A lysine projects from one helix of the target, a MarR family transcriptional regulator, offering a binder both a hydrocarbon stem to lean on and a charged tip to pair with.

Target sequence: MTNNKEEILMSSFRDLFNKIGWLNKDKMEQALKGFKSSEVHCVEAIKEYQNPNVQYLANKLFMTRGAISKLTKRLQQKGLIESFKSKDNKKEIYFKLTTQGESVYQIHSELHETFQKRDQSVFDSMTEDEFNNMMTFINRYNQHLDQLIEQEHRSL

The starting design is a helical minibinder of 90 residues: SSEEEIKEYMREAQELYNEISALFKEVRAKISSSDYLLAELLDMSIDSLELLNEYINDLDSKDIDYYKEAVKELREIKQIAKSMLAEASQ

The predicted pose of the binder on its target:
């Protein structure tokens, strides 16, 4: 019963996301011309996680602290982000988007809205039972992976 | 001396950078045109390598721990590169 479920599901997810990536790639490249993928993801993370620090960005982007330190300096030089220190922890540096950084975020967000509209009919046909069952599995799997990721960080 | 230890870590970092760069070139050559996820992971990993390499080469610190930690991070990227090469070779 379970011997092929992982193989079928994971290959199906891979195929699904590869099709999505293939369909989106030209519009993403054109709209975000002049920005590396890491830069756009960092701007997005700063917005969505409400002014994070270096460690939080490293965890969310699956990048090293050194790489994030250099990436954030480059984004500051491009005028996309600013750093600041918290009143509670003056040794910790946090980041926020500038007006120009907000513009980059908005371009990325509007592209994703366009892609979402393209695919809306698939989701419109989804039943509540299909949604709930899928979310139960996804949440369980994410919890498992989060525990493993935390264990890797602690052992290092 | 700590200065000599820093020089040794910098030498190791350069060796790791060269090894990892070569691994990423092999992965790029083997990626299927339909494997967008692996291609995107490769692009992000190359960005991480270049950023970390710039970070360690721009360090102006006498604290050996910064250099030691950066080399440790390069070893992590090397393991990622090996895993990507194994996957791309299937």
């Amino acid at each position: 019963m379970t011997n092929n479920k992982e193989e079928i599901l994971m290959s199906s997810f891979r195929d699904l996301f590869n099709k999505i990536g293939w369909l989106n790639k030209d519009k993403m490249e054109q709209a975000l011309k002049g920005f590396k993928s890491s830069e756009v993801h960092c701007v997005e993370a700063i917005k969505e996680y409400q002014n994070p620090n270096v460690q939080y960005l490293a965890n969310k982007l699956f990048m090293t602290r050194g790489a994030i330190s250099k990436l954030t300096k480059r984004l500051q030089q491009k005028g996309l982000i600013e750093s600041f220190k918290s009143k509670d922890n003056k040794k910790e540096i946090y980041f926020k988007l500038t007006t120009q950084g907000e513009s980059v975020y908005q371009i990325h967000s509007e592209l994703h809205e366009t892609f979402q509209k393209r695919d809306q009919s698939v989701f419109d046909s989804m039943t509540e039972d299909e949604f709930n069952n899928m979310m139960t599995f996804i949440n369980r799997y994410n919890q498992h992976l989060d525990q493993l990721i935390e264990q890797e960080h602690r052992s290092l | 001396s700590s200065e000599e230890e820093i020089k040794e870590y910098m030498r190791e970092a350069q060796e790791l950078y060269n090894e990892i760069s070569a691994l990423f070139k092999e992965v790029r050559a083997k990626i299927s045109s339909s494997d967008y996820l692996l291609a995107e992971l490769l692009d992000m990993s190359i960005d991480s390598l270049e950023l970390l390499n710039e970070y360690i080469n721009d360090l102006d610190s006498k604290d050996i721990d910064y250099y030691k930690e950066a080399v440790k991070e390069l070893r992590e990227i090397k393991q990622i590169a090996k895993s990507m090469l194994a996957e791309a070779s299937q």

All structures and binding outcomes here are predicted, not measured.

That lysine is target Lys70. The binder's second helix runs past it and extends across target Ser38 to Phe17 and Asn18, while the third helix reaches target Thr64. Each trial modifies the baseline, meaning the best design so far.

## Trial 1: Position 58

Asp58Glu helps predicted binding. Both the old aspartate and the new glutamate form a salt bridge with target Lys70, and binder Glu54 now pairs with that lysine too. The extra methylene may let the acids share its charge more comfortably. Glu58 joins the baseline.

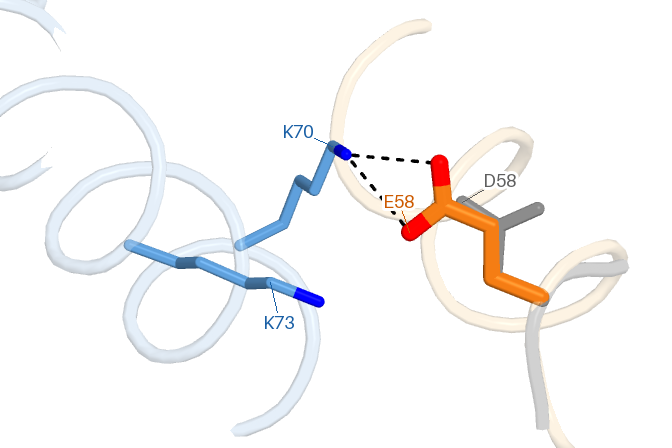
Asp58Glu, with the old side chain gray, the new one orange, and target Lys70 and Lys73 blue. Here and below, any dashes link polar atoms that lie close in one sampled model; the description keeps to bonds found in a majority of the models.

## Trial 2: Position 54

Modelled binding by the Glu54Val variant trails the baseline's by a wide margin. Valine still rests against target Lys70 but cannot make glutamate's salt bridges to Lys70 and Arg74. Nonpolar contact alone seems insufficient at this basic patch, and Glu54 stays.

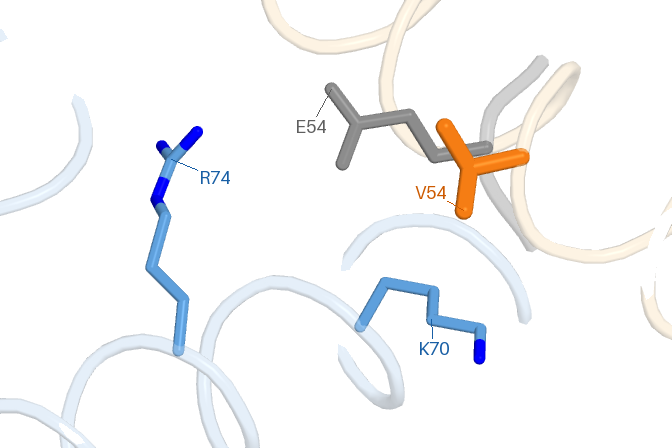
Glu54Val beside target Lys70 and Arg74.

## Trial 3: Positions 48, 52 and 55

The prediction is that Ser48Trp + Leu52Gln + Tyr55Gln greatly weakens binding. In the baseline, Ser48 meets target Met63, Leu52 meets Gly66, and Tyr55 covers Gly66 and Ser69. The variant cannot be placed reliably on the target, so there are no new contacts to read. Tryptophan's bulk or the loss of tyrosine's ring could be responsible, but neither is tested alone. The set is dropped.

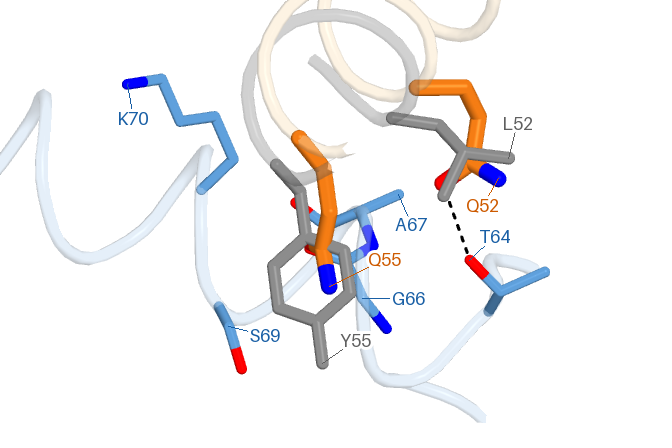
Leu52Gln and Tyr55Gln near target Thr64, Gly66, Ala67, Ser69 and Lys70.

## Trial 4: Position 47

With Asp47Glu, the expected result is an improvement in binding. Either acid lies against target Lys36 and hydrogen-bonds to the backbone and side chain of Ser38. Some packing against Ser38 disappears, as does a hydrogen bond from binder Glu40 to target His41, so the contacts do not explain the gain. Glu47 is carried forward.

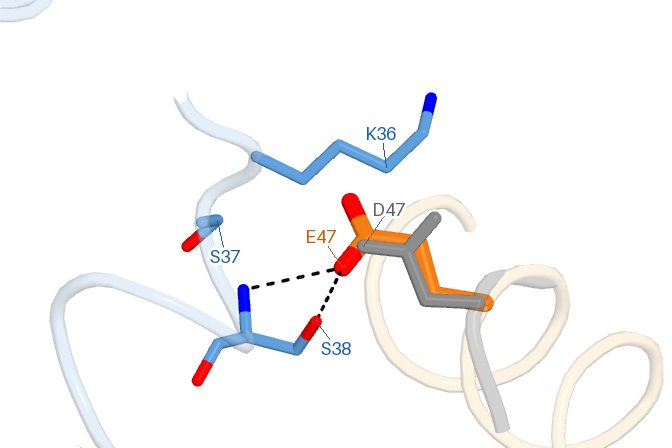
Asp47Glu with target Lys36, Ser37 and Ser38.

## Trial 5: Position 37

Leu37Met neither helps nor hurts computed binding. Methionine, like leucine, sits against target Phe17, and the backbone hydrogen bond to target Asn18 persists. Either hydrophobic chain appears to suit the aromatic ring. The baseline keeps Leu37.

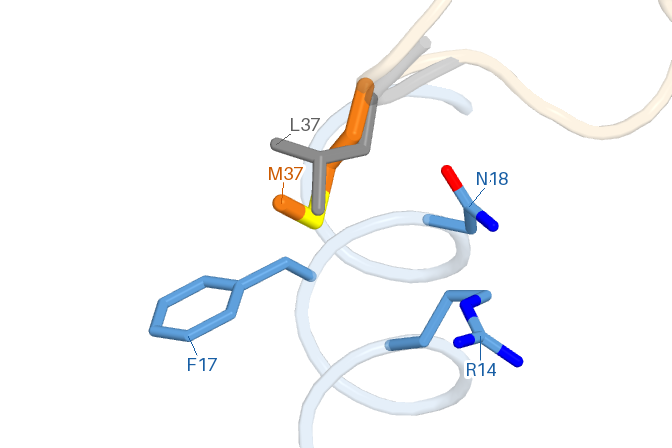
Leu37Met beside target Arg14, Phe17 and Asn18.

## Trial 6: Position 48

Predicted binding by the Ser48Met variant resembles the baseline's. Serine only grazes target Met63, Thr64 and Ala67 in the current baseline, whereas methionine settles against Met63. Two flexible, nonpolar chains make a reasonable match, but the contact brings no clear benefit, and the replacement is set aside.

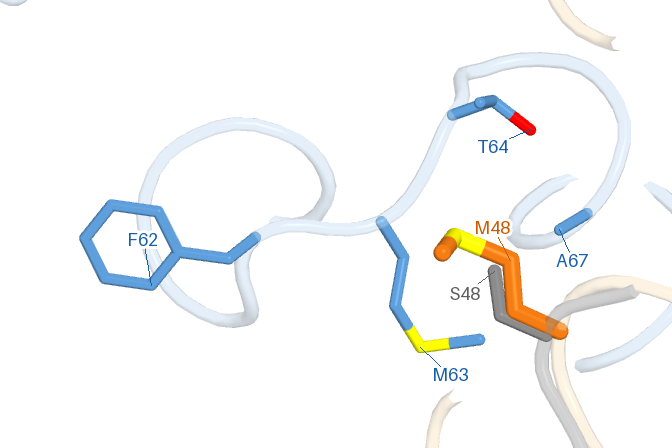
Ser48Met near target Phe62, Met63, Thr64 and Ala67.

## Trial 7: Position 41

The expectation is that Leu41Ser leaves binding about unchanged. Neither side chain keeps a consistent contact with the target, which probably explains why such a different residue is tolerated. Leu41 remains.

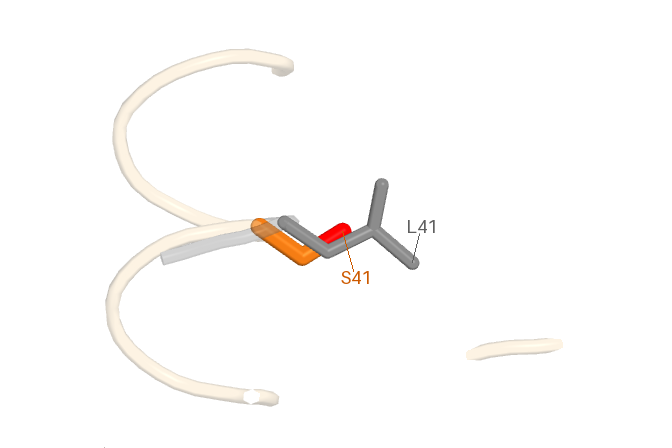
Leu41Ser, with no target residue close enough to be drawn.

## Trial 8: Position 52

Were the binder to take on Leu52Gln, modelled binding would hardly change. Glutamine preserves leucine's contact with target Gly66 and adds hydrogen bonds to Thr64 and the Ala67 backbone. However, binder Glu73 loses its own hydrogen bond to Thr64, so gain and loss may cancel. The baseline stands.

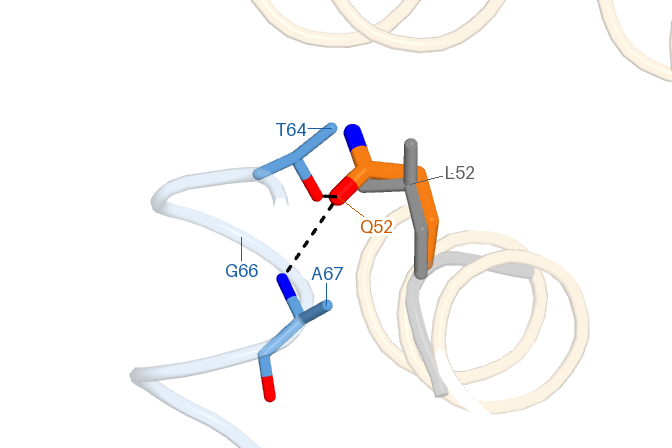
Leu52Gln with target Thr64, Gly66 and Ala67.

## Trial 9: Positions 36, 52 and 73

Evaluated together, Tyr36His + Leu52Tyr + Glu73Ile neither helps nor hurts predicted binding. His36 retains the backbone hydrogen bond to target Asn18 and the contact with Gly21, while trading packing against Asn18 and Lys25 for Trp22. Tyr52 covers target Thr64 as well as Gly66. Ile73 gives up hydrogen bonds to target Thr64 and Gly66 and touches Leu156 instead. An even result may hide opposing effects, and none of the replacements is kept.

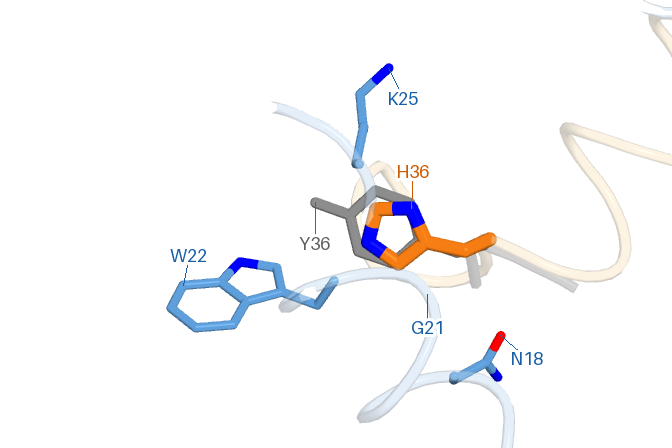
Tyr36His among target Asn18, Gly21, Trp22 and Lys25.

## Trial 10: Positions 37, 51 and 73

Computed binding by the Leu37Gln + Leu51Phe + Glu73Ala variant falls behind the baseline's. Gln37 adds a hydrogen bond to the backbone of target Phe17. Phe51 keeps leucine's contacts with target Ala67, Lys70 and Leu71 and also reaches Met63 and Arg74. Ala73, though, loses glutamate's hydrogen bonds, and binder Glu54 loses its salt bridge to target Lys70. These losses may outweigh the additions, although no single replacement can be blamed. All are discarded.

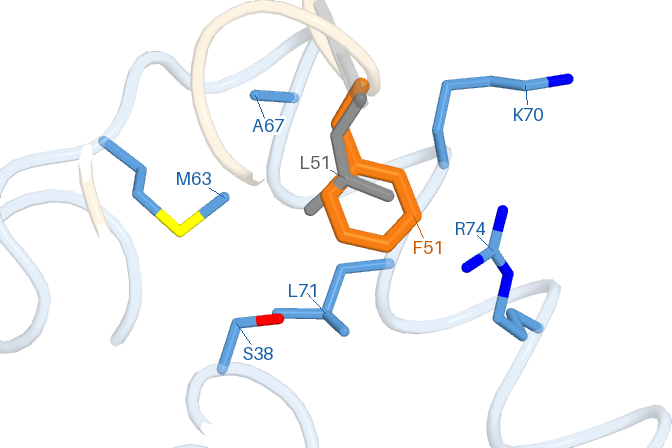
Leu51Phe among target Met63, Ala67, Lys70, Leu71 and Arg74.

## Trial 11: Position 52

Leu52Lys is predicted to weaken binding sharply. Where leucine rests on target Gly66, lysine merely brushes Thr64, Gly66 and Ala67, and binder Glu73 loses its hydrogen bonds to Thr64 and Gly66. A positive charge may be unwelcome near the start of a target helix, where exposed backbone NH groups favor hydrogen-bond acceptors. That would fit the tolerance of uncharged glutamine and, in combination, tyrosine. Lysine is rejected.

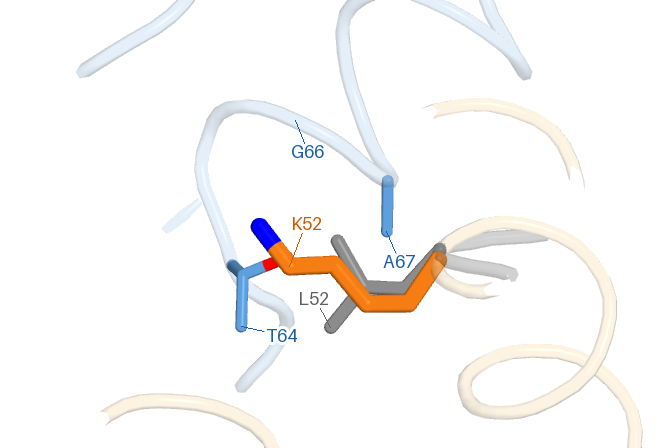
Leu52Lys near target Thr64, Gly66 and Ala67.

## Trial 12: Positions 35, 48 and 87

Adopting Asp35Tyr + Ser48Leu + Glu87Tyr would bring a large loss of predicted binding. In the baseline, Asp35, in a binder loop, skims target Asn18, Ser48 makes only glancing contact, and Glu87 forms a salt bridge with target Arg14. The variant yields no trustworthy bound arrangement. Losing that charge pair is one possible cause, and branched leucine fitting less easily than methionine at position 48 is another. The baseline is unchanged.

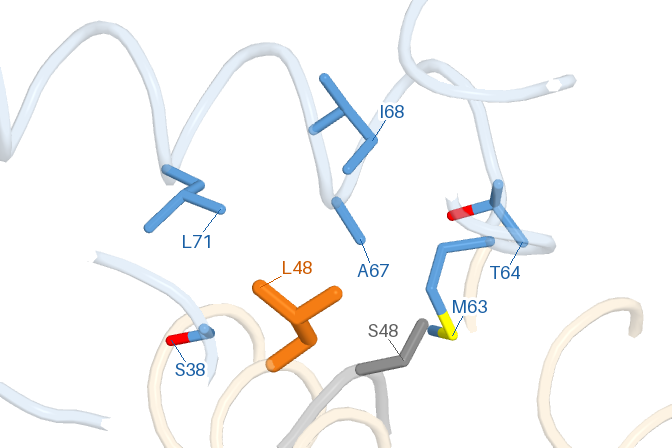
Ser48Leu near target Ser38, Met63, Thr64, Ala67, Ile68 and Leu71.

## Trial 13: Position 72

Lys72Arg makes no clear difference to modelled binding. Both long, positive side chains lie against Leu156 at the end of the target chain, apparently doing the same job. Lys72 stays.

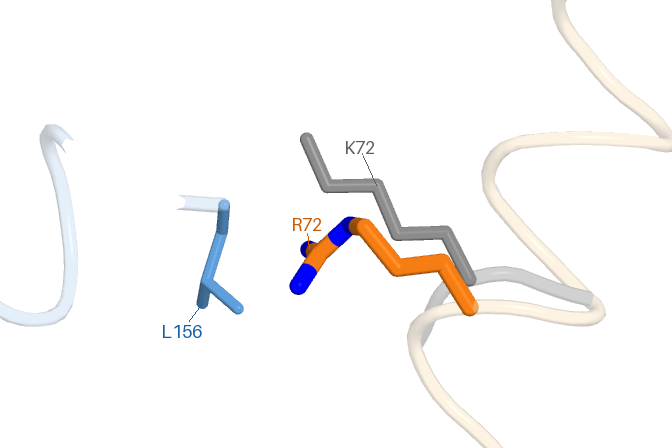
Lys72Arg beside target Leu156.

## Trial 14: Position 73

The Glu73Ser variant trails the baseline in predicted binding. Serine still touches target Thr64 but loses the hydrogen bonds to it and to the Gly66 backbone, and binder Leu52 slips off Gly66. Glutamate's reach and negative charge probably suit this helix end. Isoleucine also lost those bonds in trial 9 without a net penalty, perhaps offset by its new contact or its companion replacements. Glu73 is retained.

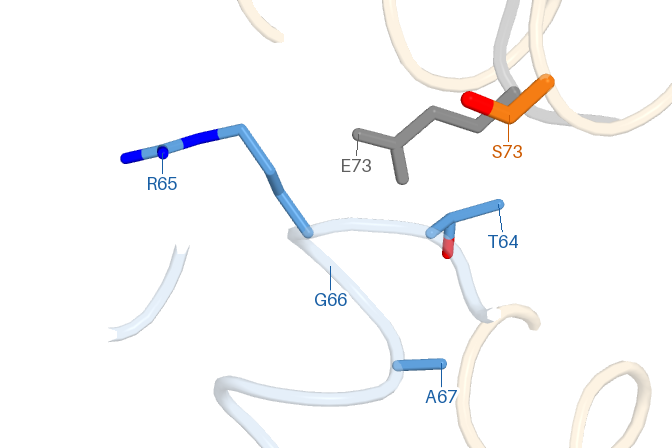
Glu73Ser with target Thr64, Arg65, Gly66 and Ala67.

## Trial 15: Positions 36, 48 and 52

The prediction is that Tyr36Ile + Ser48Met + Leu52Gln strengthens binding. Ile36 keeps the backbone hydrogen bond to target Asn18 and lies against Gly21 and Trp22, where tyrosine lay against Asn18, Gly21 and Lys25. Met48 reaches target Met63, and Gln52 hydrogen-bonds to target Thr64 and the Ala67 backbone. Binder Glu73 exchanges its hydrogen bond to Thr64 for one to the backbone of target Arg65.

Met48 and Gln52 each changed little alone, so the gain may come from isoleucine's nonpolar fit, from cooperation among the replacements, or from both. All three enter the baseline.

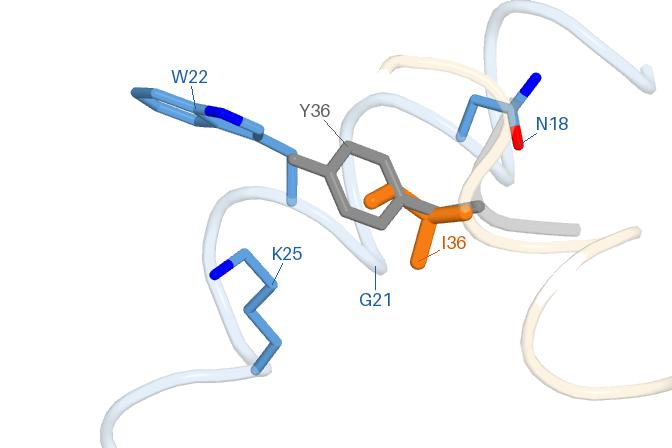
Tyr36Ile among target Asn18, Gly21, Trp22 and Lys25.

## The resulting design

The best design carries Tyr36Ile + Asp47Glu + Ser48Met + Leu52Gln + Asp58Glu. It is predicted to bind far better than the starting design, with a confidently modelled interface.

Final sequence: SSEEEIKEYMREAQELYNEISALFKEVRAKISSSDILLAELLDMSIEMLELQNEYINELDSKDIDYYKEAVKELREIKQIAKSMLAEASQ

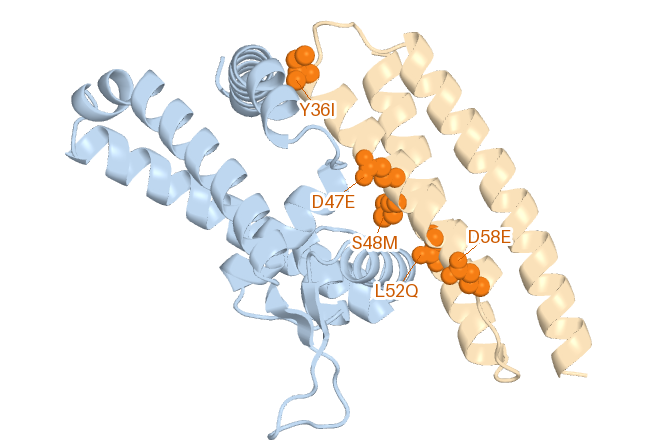
The whole final complex, with the target pale blue, the binder pale orange, and side chains that differ from the start as orange spheres.

## What the target wants

The predictions favor long acidic side chains at the binder's polar anchors: Glu54 and Glu58 for the basic patch around target Lys70, Glu47 for target Ser38, and Glu73 for the target backbone at Arg65 and Gly66. Binder Glu87 pairs with target Arg14, though its contribution is not isolated.

Around these anchors, the favored design is largely nonpolar. Leucine or methionine at binder position 37 suits target Phe17, while Ile36 and Met48 are favored as a set with the polar but uncharged Gln52. Binder Met44, Leu51 and Tyr55 supply further packing, although none is varied alone.

The predictions argue against exchanging the acid at binder position 54 for valine, placing lysine at 52, or shortening Glu73 to serine. Tryptophan or leucine at 48 and the loss of Tyr55 or Glu87 also deserve caution, with the caveat that each appears only in a combination.